Q: An aspartate sits on a strand of this target, a charged residue just along from an isoleucine and a methionine. The protein is a gamma-glutamylcyclotransferase family member from Thermodesulfobacteriota, and the design is a 63-residue minibinder.

Target sequence: MKYYVFVYGTLRQGCSNHHLLKNARFLGRARTMEKYALYVDDFPYLYKEQPWSRIRGEVYEVDDDGFSRLDELENHPFWYQREKRAVILEGGVIMDVWVYFFPRAKGTLVNSGDYLASDLCCNR

Starting binder: NLTRRTIRLVEYGISYAEFKEKMADLRREYEGQNATIIARLEKDEDGEYYWVVTVIVEEEENQ

Computed backbone of the complex, before any changes:
């Protein structure tokens, strides 16, 4: 089966966990339709209950194995909880996709909603 | 055995706020199913904007 996942942190292109998407199809850069709060500590933590900014990221199509590996990375449902939310792809197409949320604010708020703009992104 | 259904909805004259509510309603309607909801804003030949919403549902056939 096919799953569509919005990634906003370490899974993004050029970031430390992107290799887990090696078999995934890249659909494009996107931003969330609704506003959330992106925090960064040891990892990025997306808090859905605080509407602060639209979050920038990327959409990938994954298969069953790819989706399972993402759940393992995110320790779903015990650490991150995934829910479907709408995102806007470059070009204007809107998709309802899987997003990994964190149940509380954790770390420092990234005002722009873009992990790549934070000092902690990718840690090279 | 996997089956696929495609549902196409066309919506004229709705605001962006109304569209967001429709997306949330569709998400709830198809919760628990393997559904992909895709939308795009289109423009007809008279220049009027409308939403095309496509829901793709994949199911295993009943045993």
């Amino acid at each position: 089966m096919k799953y569509y996942v919005f990634v906003y942190g370490t899974l993004r292109q050029g970031c430390s966990n992107h290799h887990l998407l090696k078999n995934a199809r890249f659909l494009g850069r996107a931003r969330t339709m609704e506003k959330y709060a992106l925090y960064v500590d040891d990892f990025p933590y997306l808090y859905k209950e605080q509407p602060w900014s639209r979050i920038r990221g990327e959409v990938y199509e994954v298969d069953d194995d790819g989706f399972s590996r993402l759940d393992e990375l995110e320790n779903h449902p015990f650490w991150y909880q995934r829910e479907k939310r709408a995102v806007i792809l470059e070009g204007g197409v809107i998709m309802d996709v899987w997003v990994y949320f964190f149940p509380r604010a954790k770390g420092t708020l990234v005002n722009s909603g873009d992990y790549l703009a934070s000092d902690l992104c990718c840690n090279r | 055995n996997l089956t696929r259904r495609t549902i196409r909805l066309v919506e004229y004259g709705i605001s962006y706020a109304e569209f967001k509510e429709k997306m949330a309603d569709l998400r709830r309607e198809y919760e628990g199913q393997n559904a992909t909801i895709i939308a795009r804003l289109e423009k007809d030949e008279d220049g009027e904007y409308y939403w095309v919403v496509t829901v793709i549902v994949e199911e295993e056939e009943n045993q």

How do the two meet?

A: Every structure and every effect on binding described here is computed, not measured. The binder's second strand pairs with that target strand, with backbone hydrogen bonds from binder I37 to the aspartate, D96, and from binder A39 to target I94. The binder's first helix lies against target M33, E34, K84, I94 and D96. Each trial mutates the parent sequence, meaning the best design so far.

Q: The first trial is M23W, in that helix, where the methionine only grazes target A86, I94 and D96. What does tryptophan do?

A: Predicted affinity is lower. The tryptophan rests against all three and target M95, and hydrogen bonds to D96. Binder T36 takes over from I38 in contacting target M95, while binder R27 loses its hydrogen bond to the target's K84 backbone. The ring may make its contacts at its neighbours' expense.

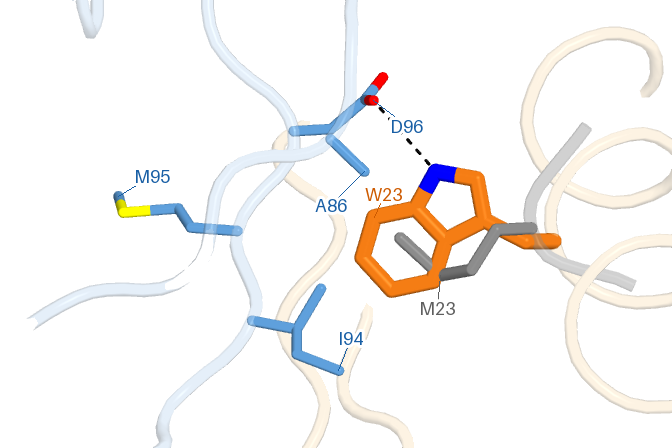
M23W, with the old side chain in gray, the new one in orange, and target A86, I94, M95 and D96 in blue. In every panel, a dashed line is a polar contact in that particular model; the discussion ignores those that don't recur across predictions.

Q: Binder I37, on the second strand, bonds through its backbone to target D96. How does I37F fare?

A: It is expected to be a much weaker binder. No reliable bound arrangement emerges, so any explanation is an inference: the ring may be too bulky where the strands meet.

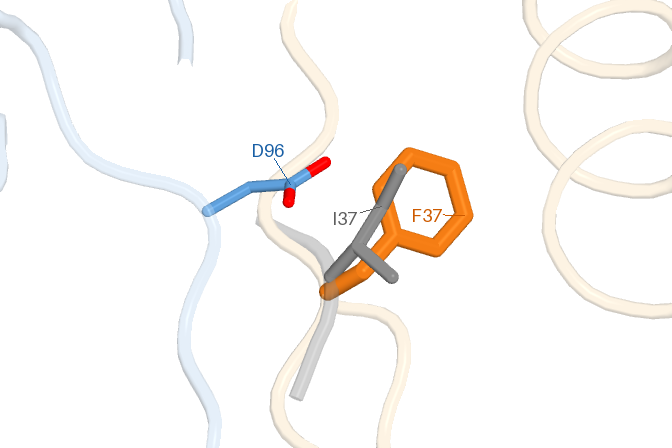
I37F beside target D96.

Q: What about M23Y, replacing the methionine's faint contact with target A86, I94 and D96?

A: The mutation is predicted to be very harmful, and the binder's placement becomes uncertain. A rigid ring may fit poorly here, though size alone cannot be the reason, since the larger tryptophan costs less.

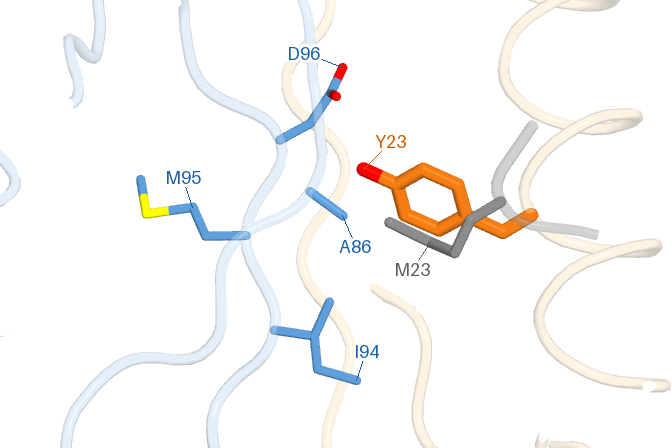
M23Y with target A86, I94, M95 and D96.

Q: On the second strand, binder I38 leans on target M95. What happens with I38Q?

A: Predicted affinity is far lower, with no dependable model of the complex. Glutamine is polar and lacks isoleucine's strand-favoring branch, so it probably suits both the strand and the neighbouring methionine less well.

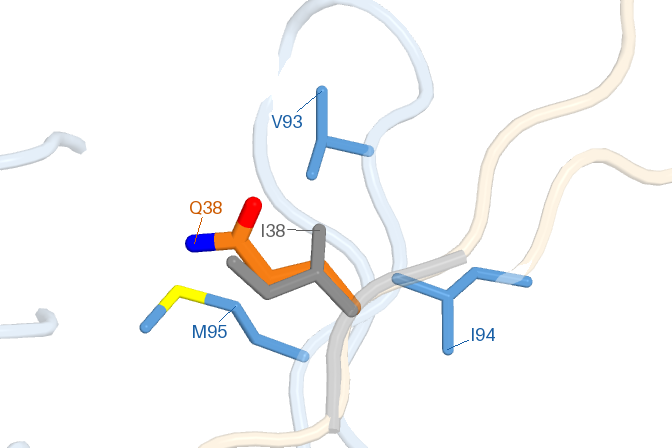
I38Q alongside target V93, I94 and M95.

Q: Next door, binder A39 shares a backbone hydrogen bond with target I94. And A39L?

A: This variant is expected to be a weaker binder. Leucine keeps the bond and adds side-chain contact with I94. Binder Y16 also gains a hydrogen bond to the target's M33 backbone, and binder M23 settles against target D96. These added contacts do not explain the result.

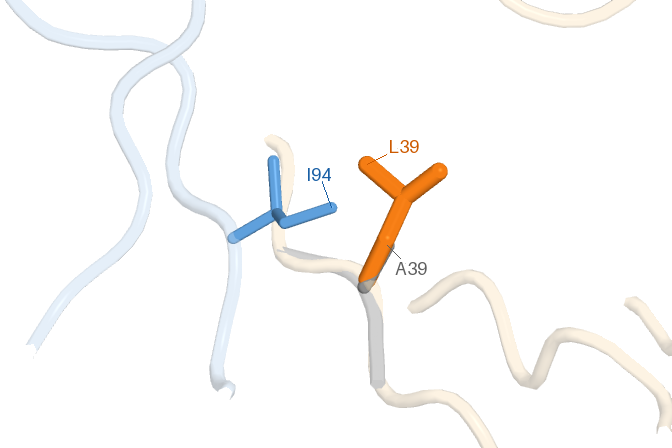
A39L next to target I94.

Q: How does I37V compare, at the strand position paired with target D96?

A: It is predicted to be harmless, but offers no gain, so the parent sequence stays. The backbone bond to D96 remains. Valine branches close to the backbone as isoleucine does, which may preserve a fit that phenylalanine cannot.

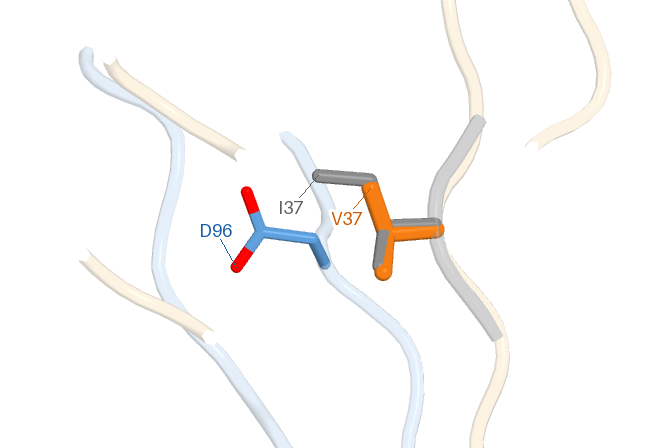
I37V with target D96.

Q: M23R puts a positive charge where the binder's methionine brushes target A86, I94 and D96. What follows?

A: Predicted affinity falls steeply, and the binder finds no convincing position. Despite the nearby aspartate, the surroundings are partly nonpolar, and burying a charge there is probably costly.

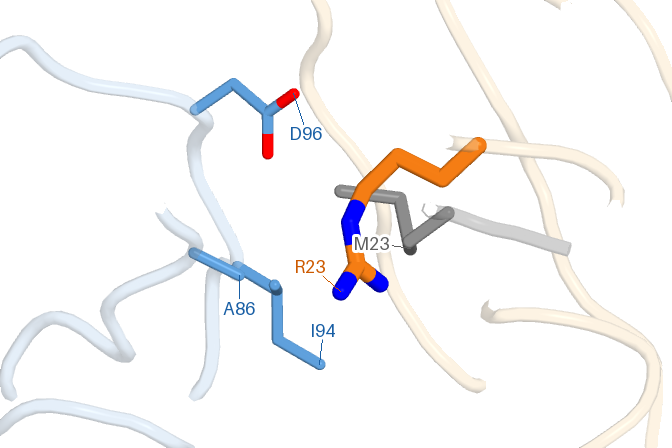
M23R near target A86, I94 and D96.

Q: In the first helix, binder K20 lies against target M33 and forms a salt bridge with target E34. What does K20M do?

A: It is expected to be a stronger binder and becomes the parent sequence. The methionine contacts both M33 and E34, without the salt bridge. Binder Y16 gains a hydrogen bond to the target's M33 backbone, while binder I38 loses touch with target M95. Exposed salt bridges often contribute little, so nonpolar packing may be worth more here.

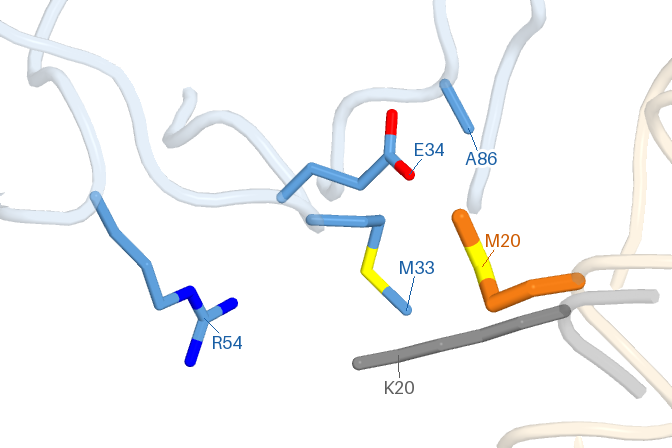
K20M among target M33, E34, R54 and A86.

Q: Further along the helix, binder R27 forms a salt bridge with target D96, lies along target K84 and hydrogen bonds to its backbone. It also sits near the positive target R85. What of R27D?

A: This is predicted to be very harmful, leaving no trustworthy complex. Aspartate is probably too short to replace those contacts, and its charge may repel target D96.

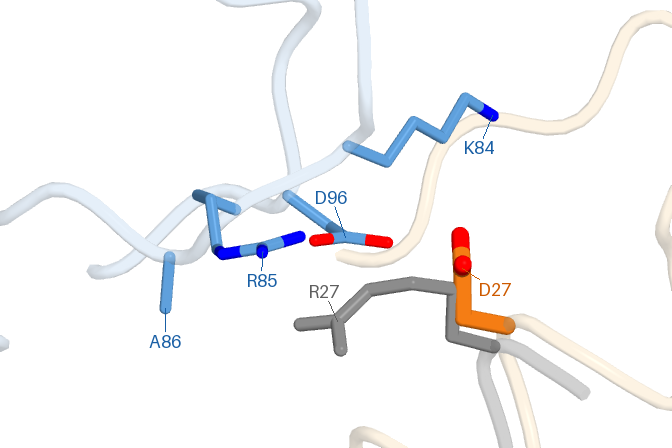
R27D with target K84, R85, A86 and D96.

Q: And R27E, with a longer acid replacing the arginine that links target K84 and D96?

A: Predicted affinity is again far lower, and the binding geometry is unresolved. Any attraction to target R85 apparently fails to make up for losing the arginine's interactions.

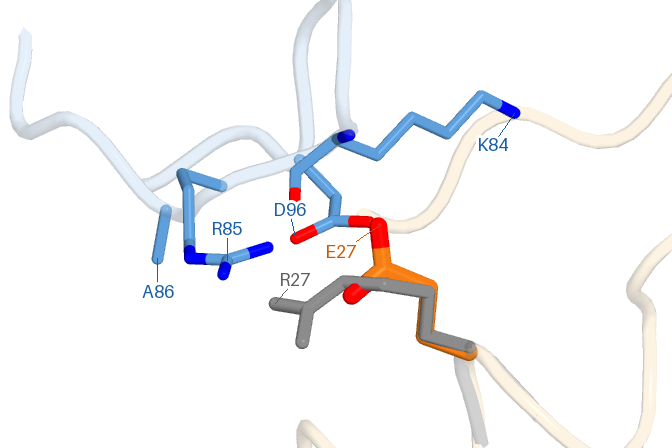
R27E laid onto the earlier design's pose, with target K84, R85, A86 and D96.

Q: M23G removes the helix side chain that skims target A86, I94 and D96. How does that turn out?

A: It is expected to be a far weaker binder, with no clear docking position. Glycine tends to destabilize helices and may leave a cavity. Taken with the other substitutions, this suggests that the position suits a flexible, nonpolar side chain.

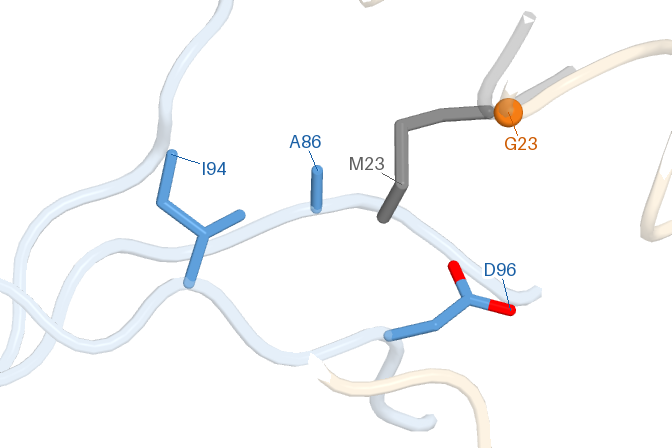
M23G facing target A86, I94 and D96.

Q: R27K exchanges one positive residue for another at the contact with target K84 and D96. What is predicted?

A: Much lower affinity is predicted, and the complex cannot be modelled with confidence. Charge alone seems insufficient. Arginine's longer reach and broad, hydrogen-bonding tip probably let it engage the target's K84 backbone and D96 together.

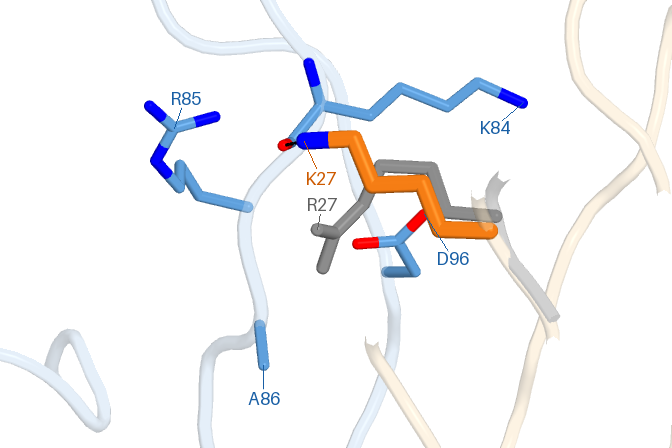
R27K beside target K84, R85, A86 and D96.

Q: Binder L2, on the first strand, has no consistent target contact in the current parent sequence. What about L2I?

A: The mutation is predicted to be helpful and is carried forward with K20M. Isoleucine rests on target M1, binder I38 regains target M95, and binder E58 hydrogen bonds to the target's K2 backbone. Isoleucine's preference for strands may steady this part of the binder's sheet.

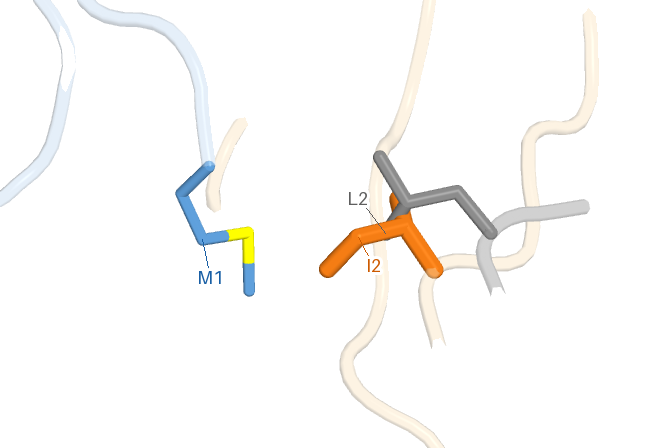
L2I with target M1.

Q: With that isoleucine against target M1, what does I2Q do?

A: Predicted affinity is lower, so isoleucine stays. Glutamine makes no lasting target contact, and the contacts just gained by binder I38 and E58 disappear. That supports the idea that isoleucine helps position the surrounding sheet.

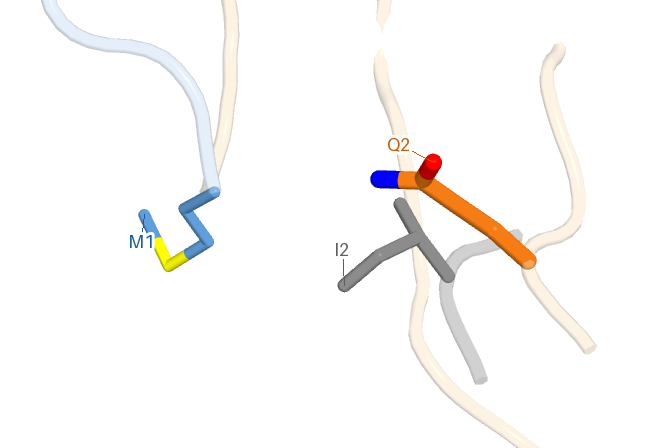
I2Q near target M1.

Q: How about A39R, where the binder's alanine pairs with the backbone of target I94?

A: It is expected to be a much weaker binder, and no credible bound structure results. Since leucine also lowers predicted affinity, a small residue seems preferred, and a charge beside the nonpolar I94 may add to the penalty.

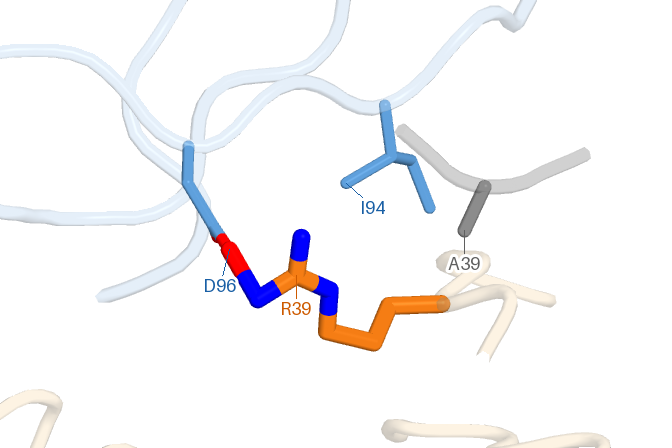
A39R alongside target I94 and D96.

Q: Binder F19 reaches from the first helix to lie against target I94. What comes of F19L?

A: Predicted affinity is higher, and F19L joins the parent sequence. Leucine itself hardly reaches I94, but binder Y16 and M20 now both contact it, and M20 also meets target A86. In exchange, Y16 loses its hydrogen bond to target M33, and M20 its contact with target E34. The smaller side chain may let the helix settle better onto this nonpolar patch.

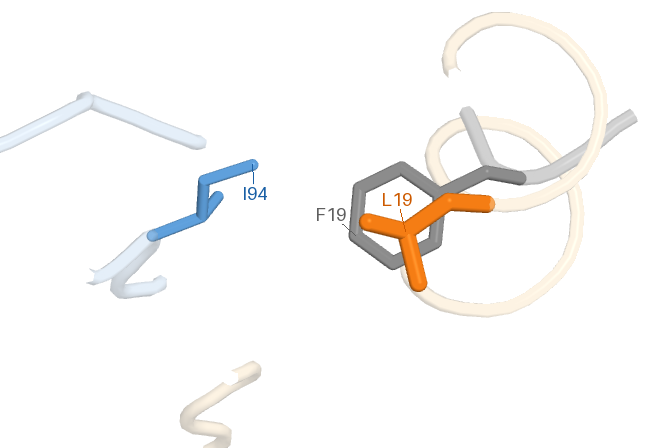
F19L beside target I94.

Q: In the same helix, binder Y16 now covers target M33 and I94. What is the effect of Y16N?

A: Predicted affinity is about the same, and the parent sequence is kept. Asparagine has no persistent target contact, and binder M23 loses a contact with target M95. The contacts do not explain why this costs so little, though binder M20 may cover the patch well enough.

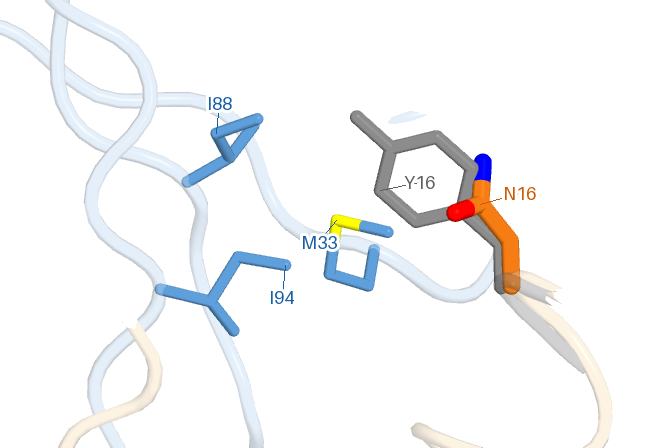
Y16N with target M33, I88 and I94.

Q: Binder E59, on the third strand, makes only glancing contact with target M1. What does E59R do?

A: The charge reversal is predicted to be harmless, with no benefit, and is not carried forward. Arginine likewise just grazes M1, while binder M20 loses contact with target A86 and binder M23 with target M95. The position is probably too peripheral for its charge to matter much.

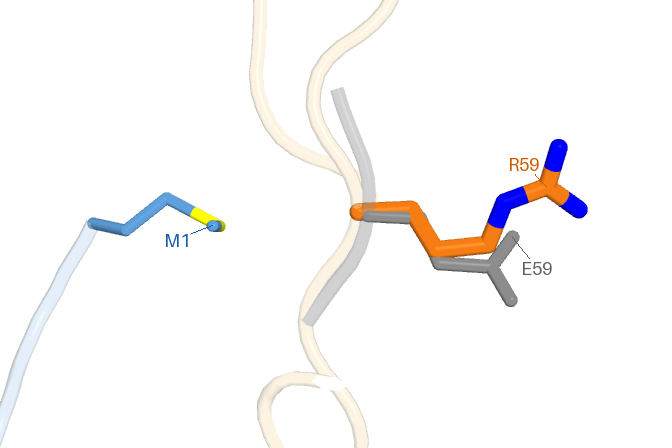
E59R next to target M1.

Q: Which design ranks highest overall?

A: The one carrying L2I+F19L+K20M. Its interface is modelled with confidence, and it is expected to be a far stronger binder than the starting design.

Its sequence: NITRRTIRLVEYGISYAELMEKMADLRREYEGQNATIIARLEKDEDGEYYWVVTVIVEEEENQ

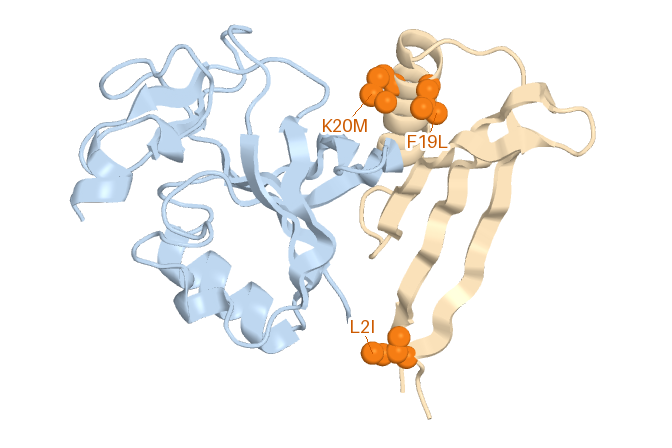
The whole final complex, with the target in pale blue, the binder in pale orange and the side chains that differ from the start as orange spheres.

Q: What does this target want from a binder?

A: The predictions favor a strand whose backbone pairs with target I94 and D96. On that binder strand, they favor isoleucine or valine at 37, isoleucine at 38 against target M95, and a small alanine at 39.

In the binder's helix, they favor arginine at 27 to link target K84 and D96. Methionines at 20 and 23, with leucine at 19, suit the nonpolar surface formed by target M33, A86, I94 and M95. Isoleucine at binder position 2 is preferred beside target M1, while binder positions 16 and 59 each tolerate the one substitution tried.

The predictions argue against acids or even lysine at binder position 27, aromatic rings, arginine or glycine at 23, phenylalanine at 37, glutamine at 2 or 38, and large side chains at 39. They also caution against adding bulk just to gain contacts: M23W and A39L touch more of the target yet lower predicted affinity, whereas the smaller leucine at 19 raises it.